# Substitutions in a minibinder against a Nif11 domain-containing protein

The target was a Nif11 domain-containing protein from Cyanophyceae.

Target sequence: MIIVTPEEISQFRSQLADNPEALAALDAIEECKGNLEAATQLIAVETTDAEVGFKAKEDSNYLENLAQKLSKIICQEEFKELMTGVLTAAIATLAASGNIPVALATPVVIYVAKIKVKDFCEAAKPES

Starting binder sequence: SHEYFENEDEMMNLLFLMVVSRNDRRMKAAGGASPERVAKMQKQLKYFEDIGVVTERNLDKFRKLLAKAEGS

Backbone model:
């Protein structure tokens, strides 16, 4: 389980200041006391069809499962470069390429950043 | 680590209350609820009712909010 600290939330707000949908996702993370999984489920209920977001056996791992579905995008070298330099562009790229709302892409990018994109991609083994 | 909710039912009830609160805030900010907001709230309520782990007391909070949205 990933917890985003108040200090980290403040740093992300500064990095994402030009992206209102990303800032709204940070508000959800703050409401959930930094619990990234809970915040992601909250965002999903509000930005997608609720029936899709809450299958019982998938609920506790929703964020990880979403990141794995997007691993082909996340693990491209061009995307990894965005992750190290321009977080708002990484979020926008993931949302566009993954066909998900920017608000939902935000916790995915934060998740991958916190566990390190290199480690995520090694575990994910993208491009089957 | 025990940094997550105590159990799935507790997590679902807390998430549900956040959904209620966020719908309430959005209705207050907009001065009511659009037909699209009402339809989304109806789907959200049905989904949480069907899961069966949200307490009746918590469901009643959303039902009251939805009735207010439908009547305005």
């Amino acid at each position: 389980m990933i917890i985003v600290t108040p200090e980290e939330i403040s740093q992300f707000r500064s990095q994402l200041a030009d992206n209102p949908e990303a800032l709204a996702a940070l508000d959800a993370i703050e409401e959930c006391k930094g619990n990234l999984e809970a915040a992601t489920q909250l965002i999903a209920v509000e930005t997608t069809d609720a029936e899709v977001g809450f299958k019982a056996k998938e609920d506790s791992n929703y964020l990880e499962n979403l990141a794995q579905k997007l691993s082909k995008i996340i693990c491209q070298e061009e995307f990894k470069e965005l992750m190290t330099g321009v977080l708002t562009a990484a979020i926008a790229t993931l949302a566009a390429s993954g066909n998900i709302p920017v608000a939902l892409a935000t916790p995915v990018v934060i998740y991958v950043a916190k566990i390190k994109v290199k480690d995520f991609c090694e575990a994910a083994k993208p491009e089957s | 680590s025990h940094e997550y909710f105590e159990n799935e039912d507790e997590m679902m009830n807390l998430l549900f209350l956040m959904v209620v609160s966020r719908n309430d805030r959005r209705m207050k900010a907009a001065g009511g609820a659009s037909p699209e907001r009402v339809a989304k709230m109806q789907k959200q309520l049905k989904y949480f009712e069907d899961i069966g782990v949200v307490t009746e007391r918590n469901l009643d909070k959303f039902r009251k909010l939805l009735a207010k949205a439908e009547g305005s």

All structures and effects on binding described here were computed predictions, plausible at best, and none was measured.

## The N-terminal loop and helix 2

The first variant, p.Glu3Ile, replaced a binder loop glutamate that had no stable contact with the target. Predicted binding was essentially unchanged, and the starting design remained the baseline. Isoleucine found no lasting partner either, which probably explains why removing the charge mattered so little.

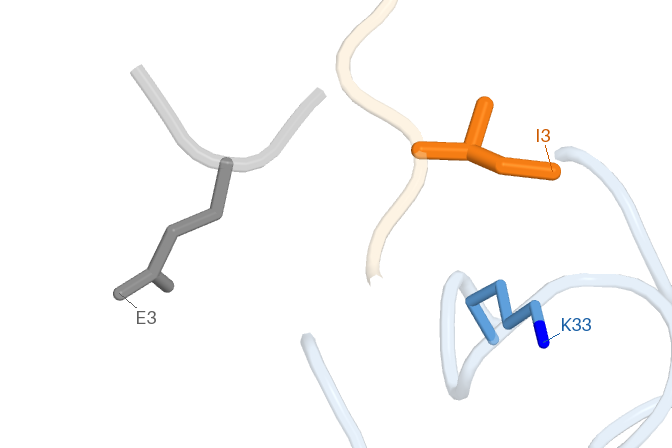
Binder substitution p.Glu3Ile near target Lys33, with the old binder superposed on the new pose, the old side chain gray, the new one orange and the target residue blue. Each close-up shows one of several predicted models, with close polar atoms joined by dashes; the text goes by what most predictions agree on, which may be fewer bonds.

In helix 2, p.Lys40Tyr replaced a lysine that lay against target Glu46 and hydrogen-bonded to its backbone. The variant was predicted to bind more weakly and was set aside. It could not be placed reliably on the target, so its contacts were unknown. A rigid, neutral ring may have suited this acidic neighborhood less well than a flexible, positive side chain.

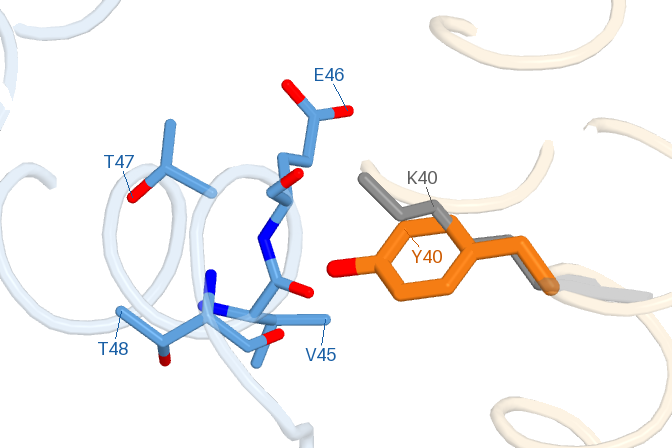
Binder p.Lys40Tyr, superposed on the earlier design's pose, beside target Val45, Glu46, Thr47 and Thr48.

## The middle of helix 1 and the N-terminus

The substitution p.Leu14Phe enlarged a helix 1 side chain that had no consistent target partner. Computed binding went up, and the variant became the baseline. Phe14 rested against target Cys32, which binder Met18 no longer touched, while binder Met11 gained contact with target Glu37. The ring probably reached a nonpolar patch that leucine could not cover.

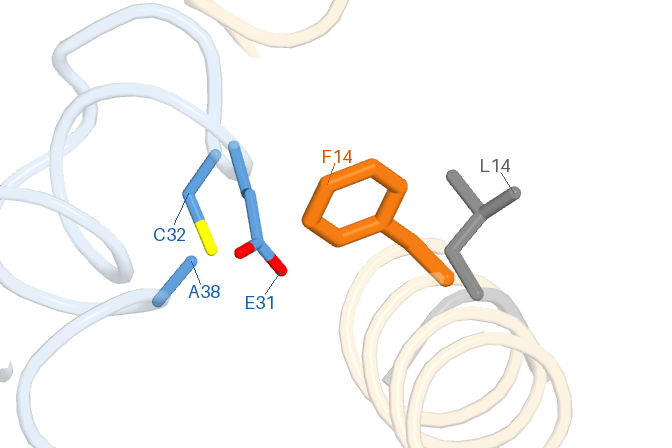
Binder p.Leu14Phe with target Glu31, Cys32 and Ala38.

Next door, p.Leu15Val shortened a side chain that sat against target Ala38, Gln41 and Leu42. This variant was predicted to bind much more tightly, and Val15 was carried forward with Phe14. Valine kept the same partners, and binder Met12 now reached target Gln41. A smaller residue that was still hydrophobic may have let the binder and target helices fit together better.

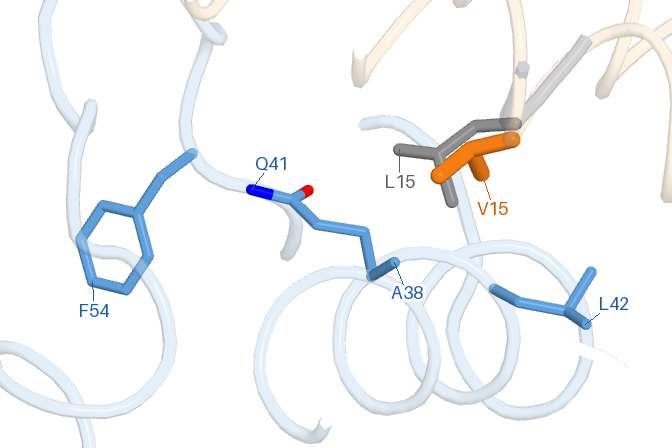
Binder p.Leu15Val among target Ala38, Gln41, Leu42 and Phe54.

At the binder's N-terminus, p.Ser1Asp replaced a serine that only grazed target Lys33. Computed binding stayed about level, and the baseline was retained. Aspartate formed no persistent contact despite the opposite charge nearby, perhaps because a chain end is too mobile to hold a salt bridge.

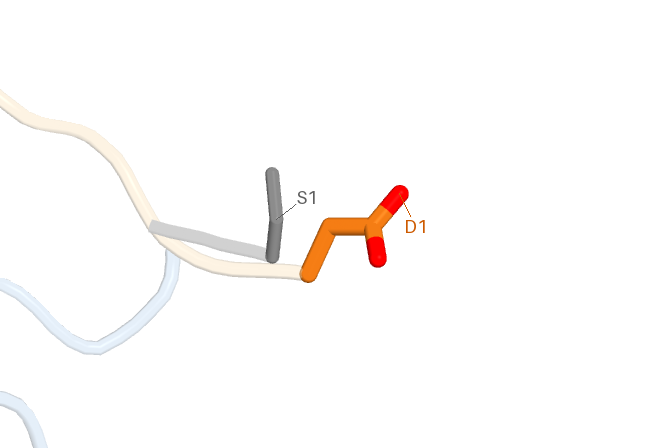
Binder p.Ser1Asp, with no target residue close enough to be drawn.

Back in helix 1, p.Val15Asn put an amide in place of the valine facing target Ala38, Gln41 and Leu42. Predicted binding was sharply reduced, so valine stayed. No dependable bound arrangement emerged. Asparagine is close to valine in size, which pointed to polarity as the likely cause: burying an amide is costly unless new hydrogen bonds replace those it made with water.

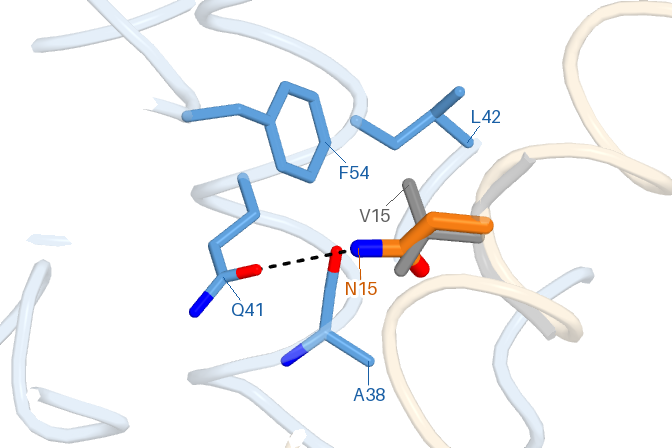
Binder p.Val15Asn with target Ala38, Gln41, Leu42 and Phe54.

## Along helix 2

One variant combined p.Tyr47Phe and p.Phe48Val. In the baseline, both of these binder rings lay against target Val45, and Tyr47 also touched target Ala50. The pair was computed to be strongly unfavorable and was dropped. Phe47 now met target Phe54 instead, Val48 had no stable partner, and binder Met12 lost target Gln41. Uncovering the hydrophobic Val45 was a plausible cause, although neither substitution was tested alone.

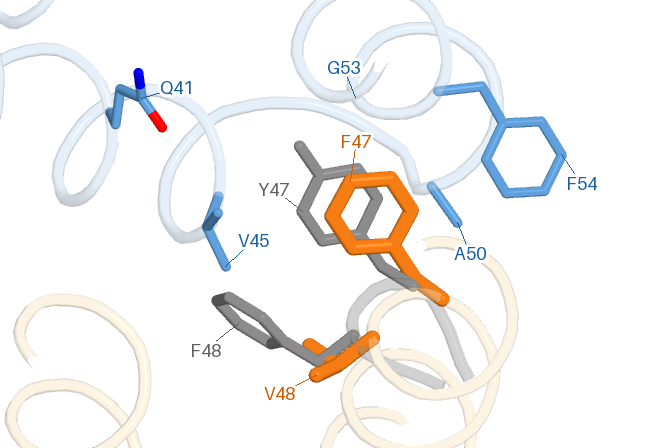
Binder p.Tyr47Phe and p.Phe48Val with target Gln41, Val45, Ala50, Gly53 and Phe54.

The substitution p.Lys43Val removed a lysine in marginal contact with target Asp49 and Ala50. Predicted binding hardly moved, and the baseline stood. Valine made no regular contact, although binder Tyr47 picked up target Ala56. The lysine had apparently contributed little, even with an aspartate close by.

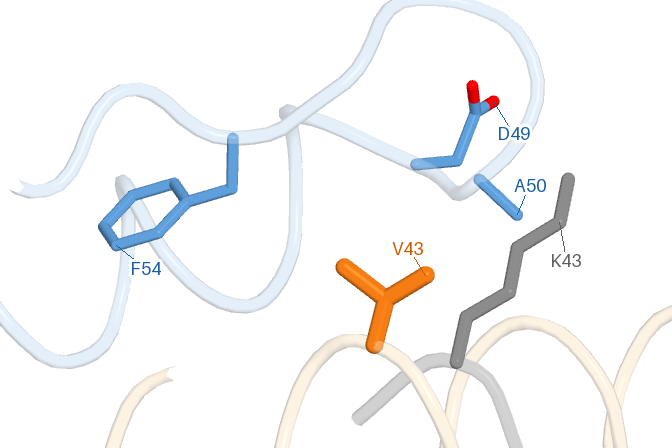
Binder p.Lys43Val near target Asp49, Ala50 and Phe54.

Farther along the helix, p.Asp50Tyr exchanged an aspartate with no settled target contact for a large aromatic residue. The change was computed to be neutral and was not kept. Tyrosine did not engage the target either, suggesting that its extra surface had nothing to rest against.

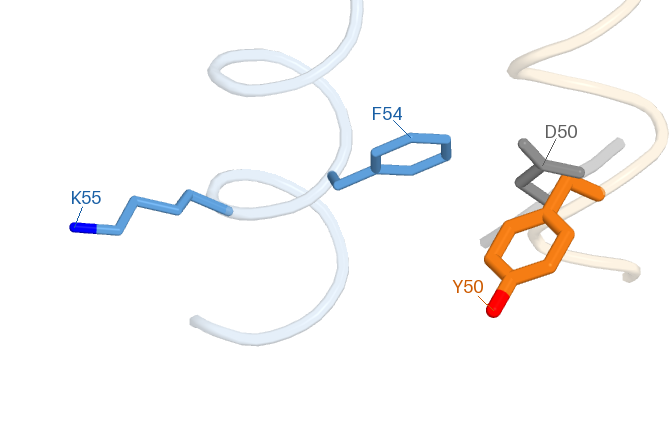
Binder p.Asp50Tyr with target Phe54 and Lys55.

## The start of helix 1 and the adjoining loop

The substitution p.Glu8Phe replaced a helix 1 glutamate that touched Ser60 in a target loop. It was expected to enhance affinity and joined the baseline. Phe8 lay against both Asp59 and Ser60 of the target. The ring offered a broader packing surface and also removed a negative charge near an acidic stretch, and either effect could have helped.

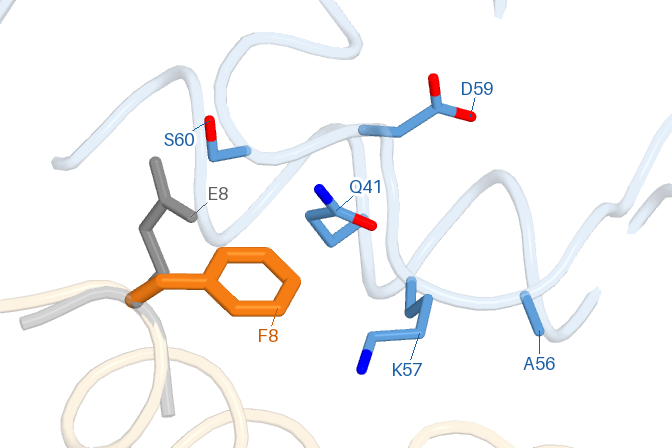
Binder p.Glu8Phe with target Gln41, Ala56, Lys57, Asp59 and Ser60.

On this baseline, p.Glu3Ile was tried again. Binder Glu3 by now touched target Ile3 and made a backbone hydrogen bond to target Asn35. Predicted binding was about the same, and glutamate remained. The new isoleucine kept the Asn35 bond but traded the contact with target Ile3 for packing and a backbone-to-backbone hydrogen bond with target Lys33. The exchange appeared to be roughly even.

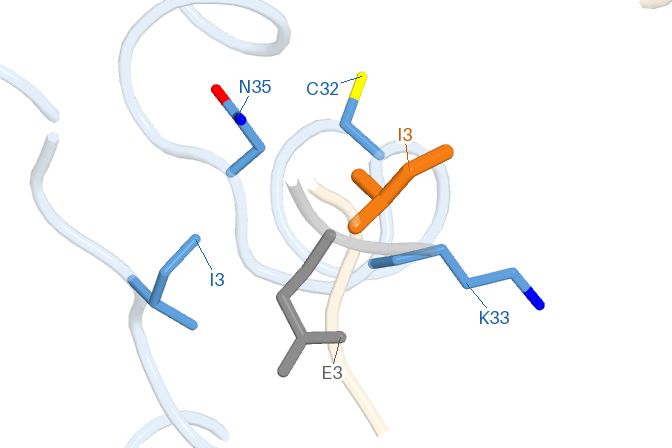
Binder p.Glu3Ile with target Ile3, Cys32, Lys33 and Asn35.

In the same binder loop, p.Glu6Ala trimmed a glutamate that had no persistent target partner. Computed binding showed no clear change, and the variant was not adopted. Alanine likewise made no stable contact, as would be expected of a position outside the interface.

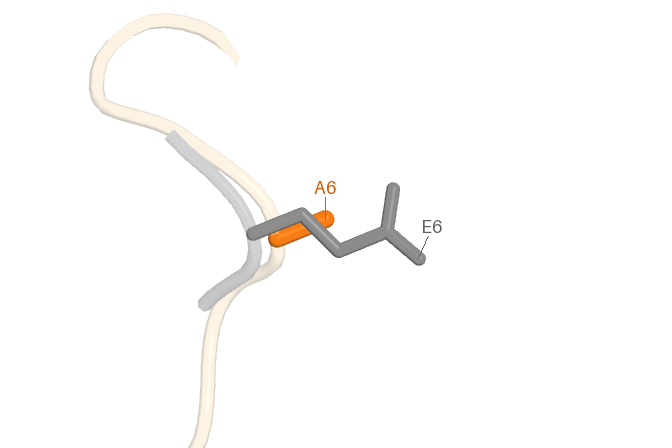
Binder p.Glu6Ala, with no target residue near enough to appear.

## The faces and edges of both helices

In helix 2, p.Ile51Leu altered the branching of a side chain that brushed target Ala56 and Lys57. Predicted binding was effectively unchanged, so isoleucine stayed. Leucine made a fuller contact with Ala56, but this small patch presumably added too little to matter.

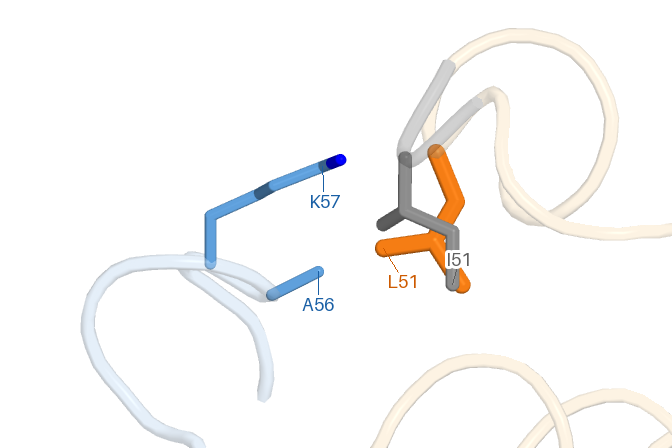
Binder p.Ile51Leu beside target Ala56 and Lys57.

In helix 1, p.Val15Gln introduced a longer, polar side chain where valine met target Ala38, Gln41 and Leu42. The variant was predicted to bind far more weakly and was discarded. Its position on the target was too uncertain for contacts to be assigned. Together, the residues tried here suggested a snug, nonpolar site that accepted leucine, preferred the smaller valine and disfavored amides of either length.

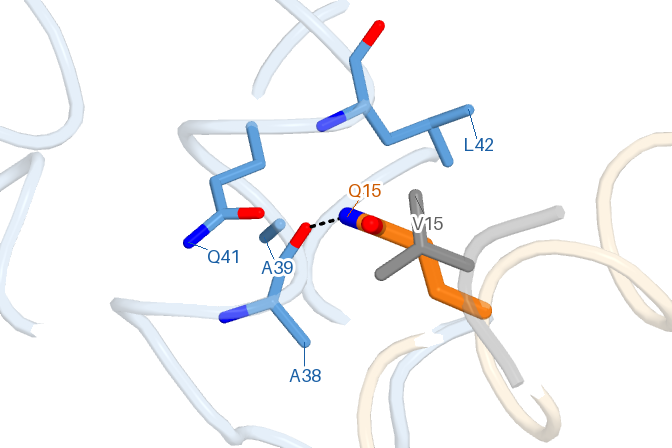
Binder p.Val15Gln with target Ala38, Ala39, Gln41 and Leu42.

Another helix 1 variant paired p.Phe16Met with p.Val19Ala. Binder Phe16 had no regular target contact, while Val19 skimmed target Leu42 and Val45. Predicted binding was improved, and both substitutions entered the baseline. Met16 still lacked a partner, and Ala19 only grazed Leu42. Elsewhere, binder Met18 lost target Leu42, and target Glu46 lost its packing with binder Arg22 and its backbone hydrogen bond from binder Lys40. These contacts did not explain the gain, and neither substitution could be credited alone.

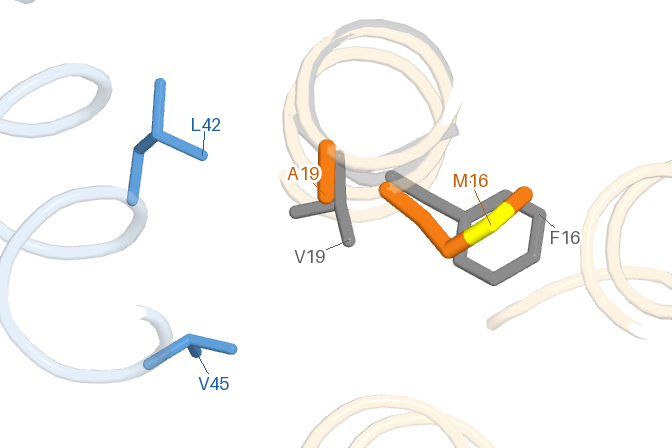
Binder p.Phe16Met and p.Val19Ala with target Leu42 and Val45.

In helix 2, p.Asp50Glu lengthened an acidic side chain that had no lasting hold on the target. The substitution was expected to leave affinity about where it was, and aspartate was retained. Glutamate also went unpaired, and a new contact between binder Met11 and target Gln41 brought no evident benefit. As with tyrosine, position 50 seemed to lie off the binding surface.

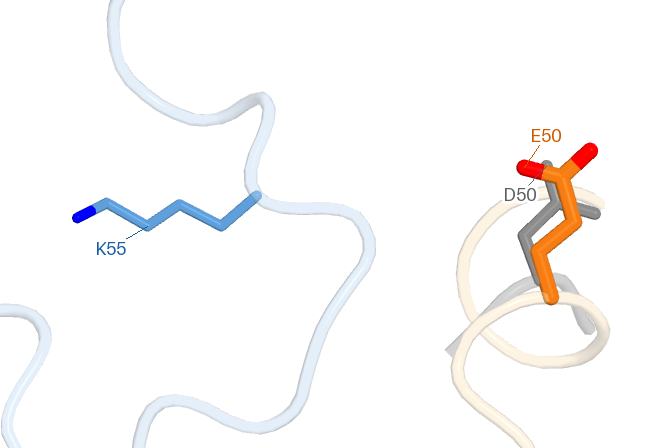
Binder p.Asp50Glu near target Lys55.

## The whole interface

The best design carried p.Glu8Phe, p.Leu14Phe, p.Leu15Val, p.Phe16Met and p.Val19Ala, all in helix 1. It was predicted to bind much more tightly than the starting design, and its interface was modelled with confidence.

Final binder sequence: SHEYFENFDEMMNFVMLMAVSRNDRRMKAAGGASPERVAKMQKQLKYFEDIGVVTERNLDKFRKLLAKAEGS

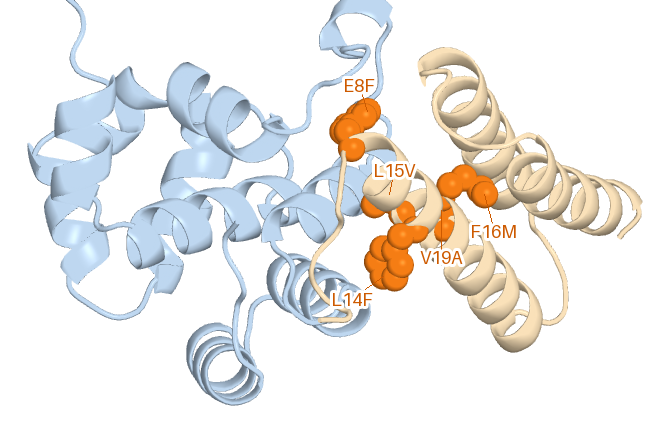
The whole final complex, with the target pale blue, the binder pale orange and the side chains that differ from the start shown as orange spheres.

The predictions favored, above all, a compact hydrophobic residue at binder position 15, facing target Ala38, Gln41 and Leu42. They also favored phenylalanine at position 14, against target Cys32, and at position 8, along the target loop from Glu58 to Ser60. Met16 and Ala19 were favored as a pair, for reasons that remained unclear. On helix 2, the predictions supported keeping Tyr47 and Phe48 together over target Val45.

Positive charge complemented this packing in the final model. Binder Arg22 formed salt bridges with target Glu31 and Glu46, binder Arg25 with Glu31, and binder Arg26 with Glu46, although no variant tested these arginines.

The changes to avoid, according to the predictions, were a polar amide at binder position 15, tyrosine in place of Lys40, and the combination of Phe47 with Val48. The substitutions tried at binder positions 1, 3, 6, 43, 50 and 51 made little difference to computed binding.